Mutating a minibinder against glutathione S-transferase

The target is a glutathione S-transferase from Pseudomonadota, or possibly one domain of it.

Target sequence: MTAPILYSFRRCPYAIRARMALLVSGAAFATVEVKLRDKPAAMLAASPKGTVPVLVLPDGEVIDESLAIMRRALAENDPERWLAGDDADLIAANDGPFKHHLDRYKYPERHGSAPLEHRAAGLALLGGLETRLAGTTNLCGEARRLTDIALMPFVRQFAAVDRDWFDAQVLPNVQRWLAAHLGSPLFEQAMAK

Starting binder sequence: MKRKRRKVPLLSEEELQQLENMDYPIKFEKIDGALFAVIYDDDGEPEELFAVDGEEQTVEEDD

A model of the two together, with the target as the first chain:
């Protein structure tokens, strides 16, 4: 029997989502670390859009969207019940408007953007998370769920653009939540070289 | 001193989006009117260079 193959970019937040879900589900899988300039022909044949992550199952089924990979892995085995916390609206707000502002904060020359306006917009969206985390340890209750893992790689990037600035913001619940996820054995395992 | 030319690959929009998603030290810089993405290593030295707009570029380097 062959194992599923995940085409992945170690630092890509969409790929991080996929790896964390595969790991928590206990799936045996092989990872192929993709190079931006030298993508494997097998990956491009399986997924013509050519973006990571791409999961190729032993039966030839291809799943090339990060959330679909997460949900497929957890449908096979969900020992921490991550599917009990799948907040589609919150994930859409992250993948749409938050990601939009994140990119324009990170790379103003690329986008012709005013980075501090996008930082302020990103901060306002984190304010919504701050309020939600005031009552619970994680976004969908006390335990980590799919929603937490879908968002944390992007909040990690937002924090990293200017760490001193981020640490100075009055976001104690977001800061606690992010630190807990970044310090988790699961995240360490997902980022292992 | 003899200068050597090399091609700098042009990224597709999909590849560019993936580059932006990376958690590396990346800068976008204009060089002679063309936009480039520069990836830096842990020592702050340029590691990779990609063309972002226009067309595939050729740059000169010292040998």
């Amino acid at each position: 029997m062959t194992a599923p193959i995940l085409y992945s970019f170690r630092r890509c937040p969409y790929a991080i989502r996929a790896r964390m879900a595969l790991l928590v589900s206990g799936a045996a899988f092989a990872t192929v670390e993709v190079k931006l300039r030298d993508k494997p022909a097998a990956m491009l044949a399986a997924s013509p859009k050519g973006t990571v992550p791409v999961l190729v199952l032993p039966d030839g089924e291809v799943i090339d969207e990060s959330l679909a990979i997460m949900r497929r892995a957890l449908a096979e085995n969900d020992p921490e019940r991550w599917l009990a916390g799948d907040d589609a609206d919150l994930i859409a707000a992250n993948d749409g408007p938050f990601k939009h502002h994140l990119d324009r904060y990170k790379y103003p020359e690329r986008h012709g953007s005013a980075p501090l306006e996008h930082r302020a917009a990103g901060l306002a969206l984190l304010g919504g998370l701050e309020t939600r985390l005031a009552g619970t340890t994680n976004l969908c209750g006390e335990a980590r769920r799919l929603t937490d893992i879908a968002l944390m790689p992007f909040v990690r990037q937002f924090a990293a653009v200017d760490r001193d600035w981020f640490d100075a913001q009055v976001l104690p619940n977001v800061q606690r939540w992010l630190a807990a996820h970044l310090g988790s054995p699961l995240f360490e395992q997902a980022m292992a070289k | 001193m003899k200068r050597k030319r090399r091609k700098v690959p042009l990224l597709s929009e999909e590849e560019l989006q993936q580059l932006e998603n990376m958690d590396y030290p990346i800068k976008f810089e204009k060089i002679d009117g063309a936009l480039f993405a520069v990836i830096y290593d842990d020592d702050g030295e340029p590691e990779e260079l990609f063309a972002v707009d226009g067309e595939e570029q050729t740059v000169e380097e010292d040998d």

All structures here, and all verdicts on whether binding rises, falls or holds, are computed rather than measured.

Q: Can the F28I mutant out-bind the starting binder?

A: No, it roughly ties in the prediction. On the binder's second strand, F28 rests against target Y107 and R110, and isoleucine reaches both as well, so a smaller hydrophobic side chain seems adequate here. The starting binder remains the working design, on which each new mutant is built.

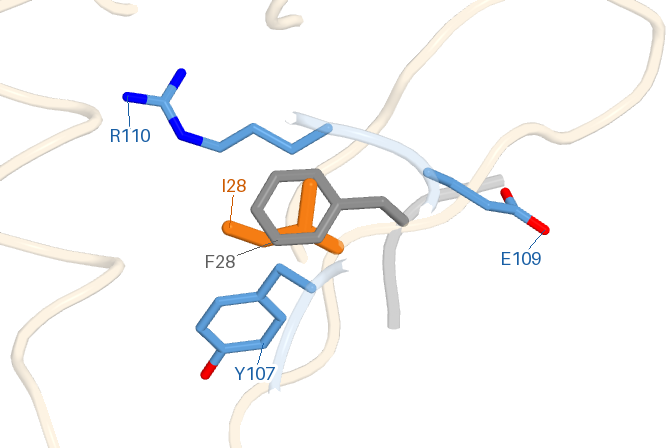
F28I beside target Y107, E109 and R110, with the old side chain gray, the new one orange and the target's residues blue. These views use one predicted model apiece and draw its polar contacts as dashes; some don't hold up in repeat predictions, and the text doesn't count them.

Q: Is E20L together with F50P harmful or helpful?

A: Harmful, according to the prediction, and both are dropped. Binder E20, in the helix, forms a salt bridge with target R110 and a hydrogen bond to H111, while binder F50, on the fourth strand, lies against target R37. The mutant cannot be placed reliably on the target. Leucine removes a charge and proline tends to disrupt strands, so either could be responsible.

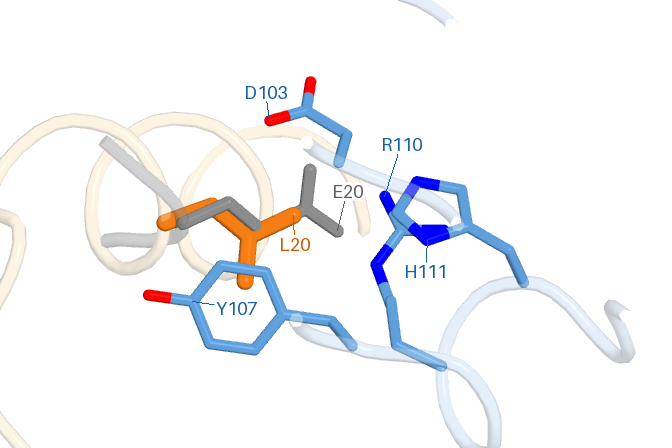
E20L with target D103, Y107, R110 and H111.

Q: Should L35T be avoided?

A: Not necessarily; it is predicted to be neutral. Binder L35, on the third strand, only grazes target E109 and R110, and threonine makes no lasting contact. There is probably little to lose, and the working design keeps its leucine.

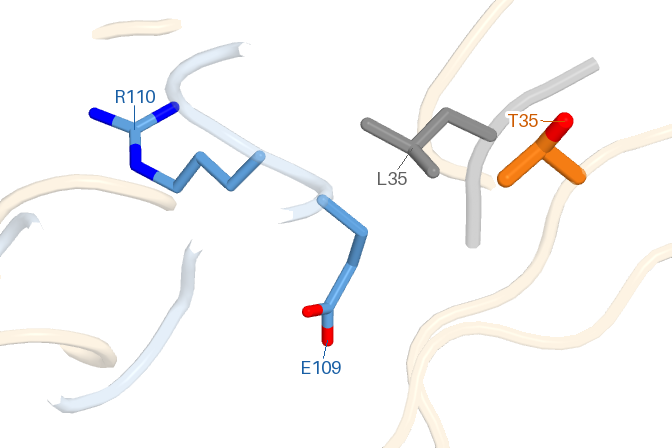
L35T with target E109 and R110.

Q: Does combining L16F with Q17M weaken binding?

A: Yes, predicted binding falls, and neither is kept. In the binder's helix, L16 leans on target R110 and Q17 hydrogen-bonds to target D103. A bulkier ring or the loss of a polar amide might explain the drop, but the mutant's position on the target is too uncertain to tell.

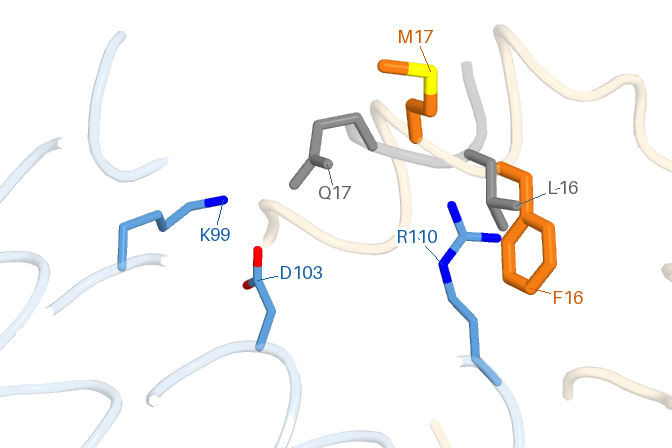
L16F and Q17M with target K99, D103 and R110.

Q: Where does the mutant with E15A and F28N stand relative to the working design?

A: Far behind in computed binding, so it is set aside. Binder E15, in the helix, touches target L36, and binder F28 covers target Y107 and R110. Alanine shortens the first side chain and asparagine makes the second small and polar, plausibly costing packing at both sites. No dependable model of the complex is available to confirm this.

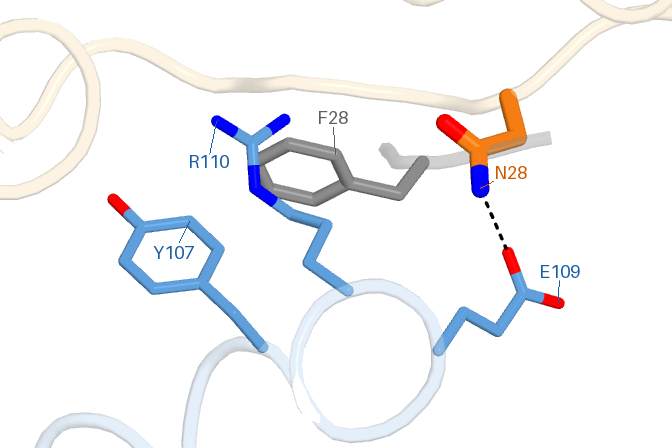
F28N with target Y107, E109 and R110.

Q: Will the target be bound less tightly after Q17N?

A: No, about equally tightly, as modelled. The shorter amide at this helix position exchanges a hydrogen bond to target D103 for one to target R110, which may be an even trade. The working design retains Q17.

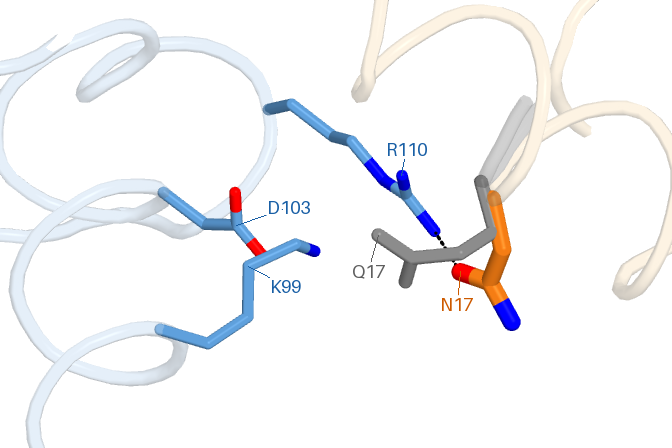
Q17N with target K99, D103 and R110.

Q: Can the E14D mutant out-bind the working design?

A: No, it is predicted to tie and is not adopted. Binder E14, in the helix, touches target T51, whereas the shorter aspartate has no consistent partner. That contact appears to contribute little.

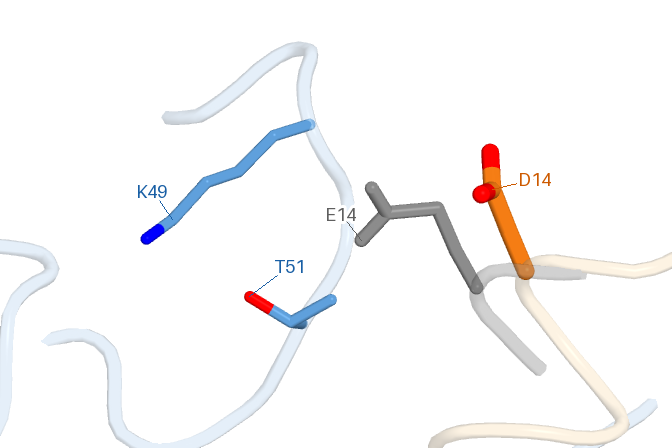
E14D with target K49 and T51.

Q: Is E15A paired with F28I harmful or helpful?

A: Harmful in the prediction, so the pair is discarded. The original side chains meet target L36, Y107 and R110, but the mutant finds no trustworthy placement. Because F28I alone is neutral, suspicion falls on E15A or on the combination. The loss is smaller than with E15A and F28N, suggesting that position 28 prefers a hydrophobic side chain to a small polar one.

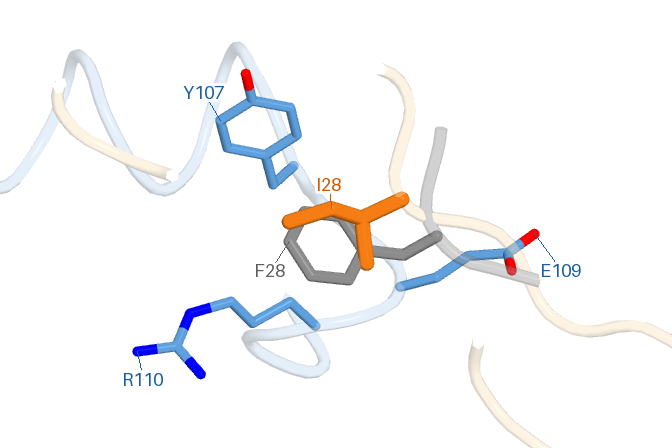
F28I with target Y107, E109 and R110.

Q: Should N21D be avoided?

A: No, it greatly boosts predicted binding and joins the working design. Binder N21, in the helix, sits against target Y14 and hydrogen-bonds to target K99. Aspartate, nearly the same shape, keeps the Y14 contact and turns the K99 link into a salt bridge. This charge pairing likely outweighs the nearness of negatively charged target D103 and a lost backbone hydrogen bond to target Q157. Next door, binder M22 gains a hydrogen bond from its backbone to that of target C12, which may also help.

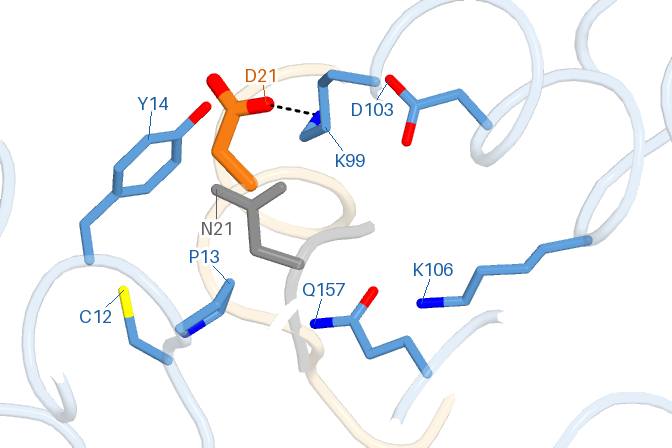
N21D among target residues including C12, Y14, K99, D103 and Q157.

Q: Does E20S weaken binding?

A: Yes, it is expected to, and E20 stays. Serine escapes the like charge of target D103 and still touches Y107, but it has only a hydrogen bond to target R110 in place of a salt bridge, and it loses target H111. Glutamate's reach and charge seem worth the nearby repulsion.

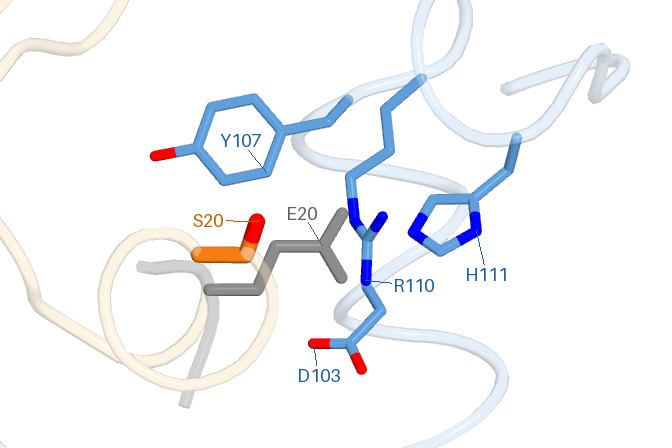
E20S with target D103, Y107, R110 and H111.

Q: How does the mutant with E15H and F28I compare with the working design?

A: It trails far behind in predicted binding and is dropped. Histidine at binder position 15 still touches target L36 but loses the salt bridge that E15 now makes with target R37. Binder I28 no longer holds on to target Y107 and R110. Either loss could matter, since the neutral result for F28I comes from a binder without D21.

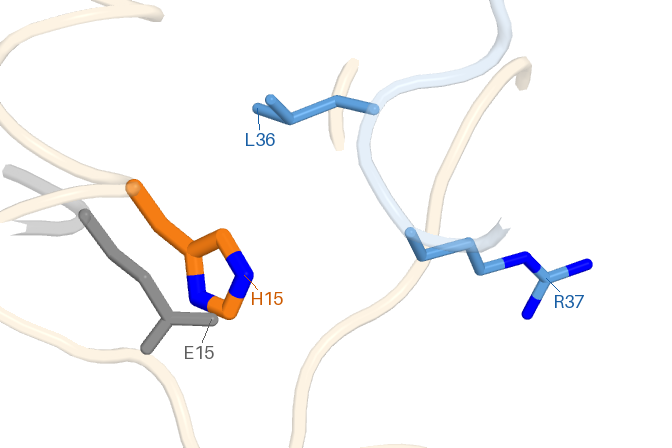
E15H with target L36 and R37.

Q: Will the target be bound less tightly after L16I?

A: Yes, much less tightly by the prediction, so leucine stays. Binder L16 only brushes target R110 in the working design, and isoleucine actually makes fuller contact, so the local change does not explain the result. Isoleucine branches close to the backbone and suits helices less well, which might lie behind losses elsewhere, including the bond between binder M22 and target C12.

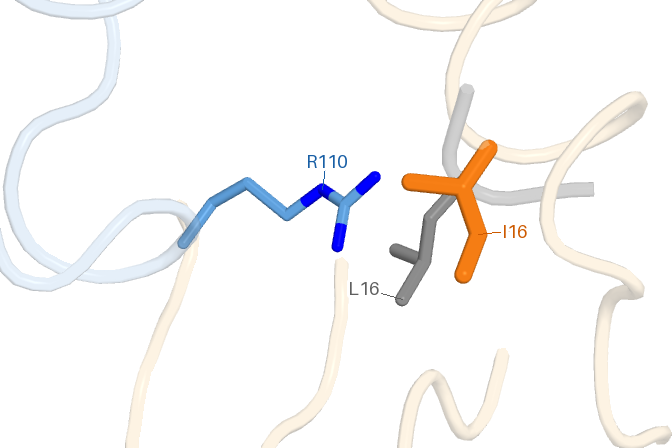
L16I with target R110.

Q: Can a mutant carrying F28V and L35E out-bind the working design?

A: No, it is computed to fall far short, and neither mutation is kept. Binder V28 touches target E109 instead of Y107 and R110. Binder L35 now rests on target E109, and glutamate gives up that contact, perhaps through repulsion between the two acids. The two effects cannot be separated.

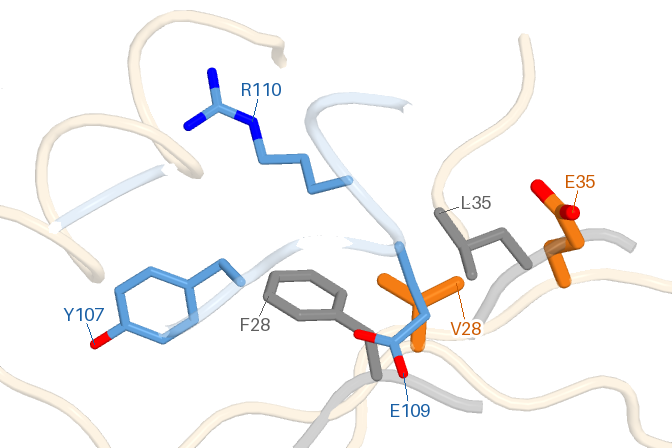
F28V and L35E with target Y107, E109 and R110.

Q: Is F28L with E47M harmful or helpful?

A: Very harmful, the prediction suggests, so the working design is unchanged. Leucine at binder position 28 meets target E109 and R110 but misses Y107. On the binder's fourth strand, methionine loses the faint contact of E47 with target K35. The missing aromatic ring is a plausible cause, though removing the charge at 47 may also count.

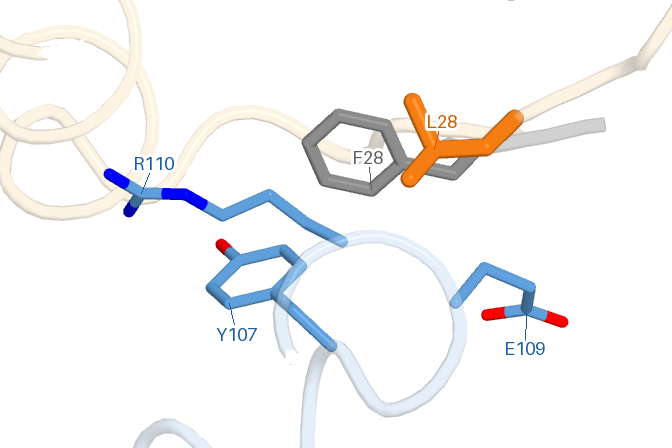
F28L with target Y107, E109 and R110.

Q: Should F28Y with F50Y be avoided?

A: No, the pair improves predicted binding, and both enter the working design. Binder Y28 keeps target Y107 and R110 and adds E109. Binder Y50 lies against target L36 and hydrogen-bonds to target R37, which phenylalanine simply rests on. Tyrosine preserves the ring while adding a hydroxyl, which seems to suit these partly polar surfaces, although neither mutation can be credited alone.

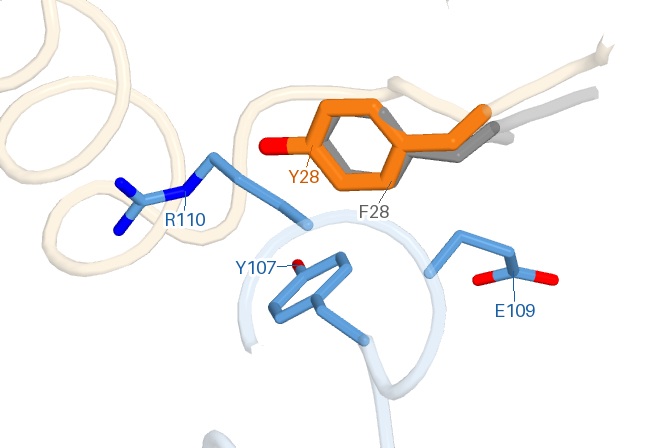
F28Y with target Y107, E109 and R110.

Q: Does E20D combined with D42E weaken binding?

A: Yes, sharply in the model, and both are rejected. Binder D20 keeps the links to target R110 and H111, but it leaves Y107 and presses against the like-charged D103. In a binder loop, D42 only skims target K193, while E42 forms salt bridges with target R10 and K193. The binder shifts on the target, and its Q17 and M22 lose hydrogen bonds. Either mutation could drive that shift, and the new salt bridges evidently do not compensate.

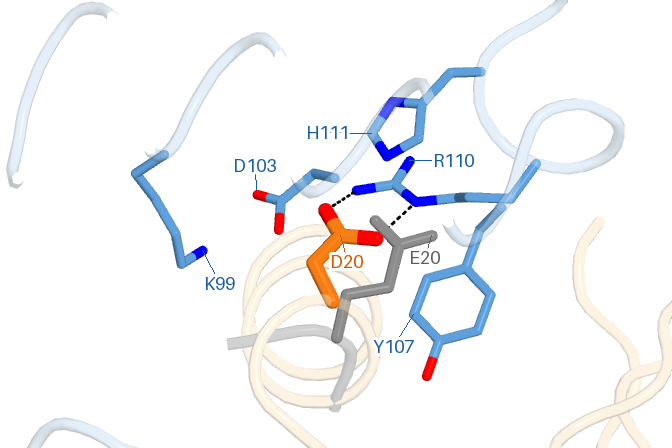
E20D with target K99, D103, Y107, R110 and H111.

Q: Where does the E48D mutant stand relative to the working design?

A: Far behind in predicted binding, so E48 stays. This residue on the binder's fourth strand lies at the edge of target L36 and R37, and aspartate makes no stable contact. So small a local change hardly explains the drop. The effect may be indirect, as binder M22 loses target C12 and V52, and binder Y24 loses target F9.

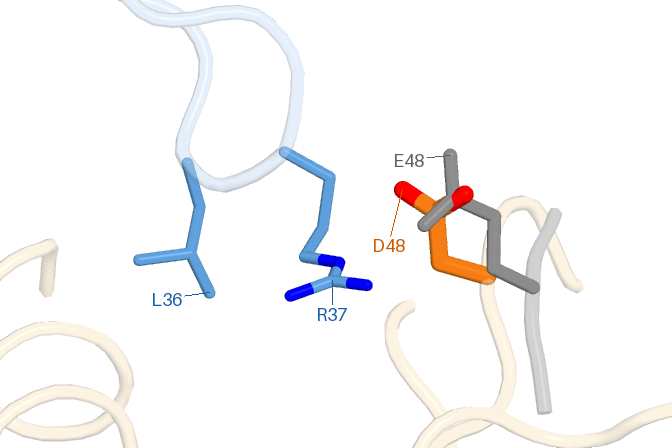
E48D with target L36 and R37.

The best design overall carries N21D, F28Y and F50Y. It is predicted to bind far better than the starting binder, with a confidently modelled interface.

Final binder sequence: MKRKRRKVPLLSEEELQQLEDMDYPIKYEKIDGALFAVIYDDDGEPEELYAVDGEEQTVEEDD

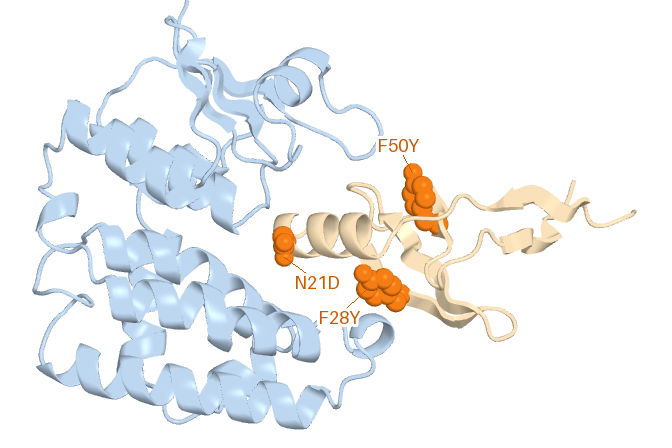
The whole final complex, with the target pale blue, the binder pale orange and the side chains that differ from the start as orange spheres.

For this target, the predictions favor a binder helix that offers acids to the target's basic residues: aspartate at 21 for target K99, and glutamate at 20, long enough to span target Y107, R110 and H111. Beside them, binder M22 and Y24 supply hydrophobic contact around target F9, and binder D23 pairs with target R11 and K106. These three are not mutated, but the backbone bond from binder M22 to target C12 disappears in many of the mutants predicted to be weaker, so it looks worth preserving.

On the binder's strands, the predictions favor tyrosines at 28 and 50, tested as a pair, the first against target Y107, E109 and R110 and the second against target L36 and R37. Binder positions 14, 17 and 35 each tolerate a smaller polar residue, at least in the starting design.

The predictions argue against serine at binder position 20 and against the seemingly mild L16I and E48D. Replacing binder E15 also looks risky, as does giving up the ring at 28 once D21 is present, though both warnings rest on double mutants.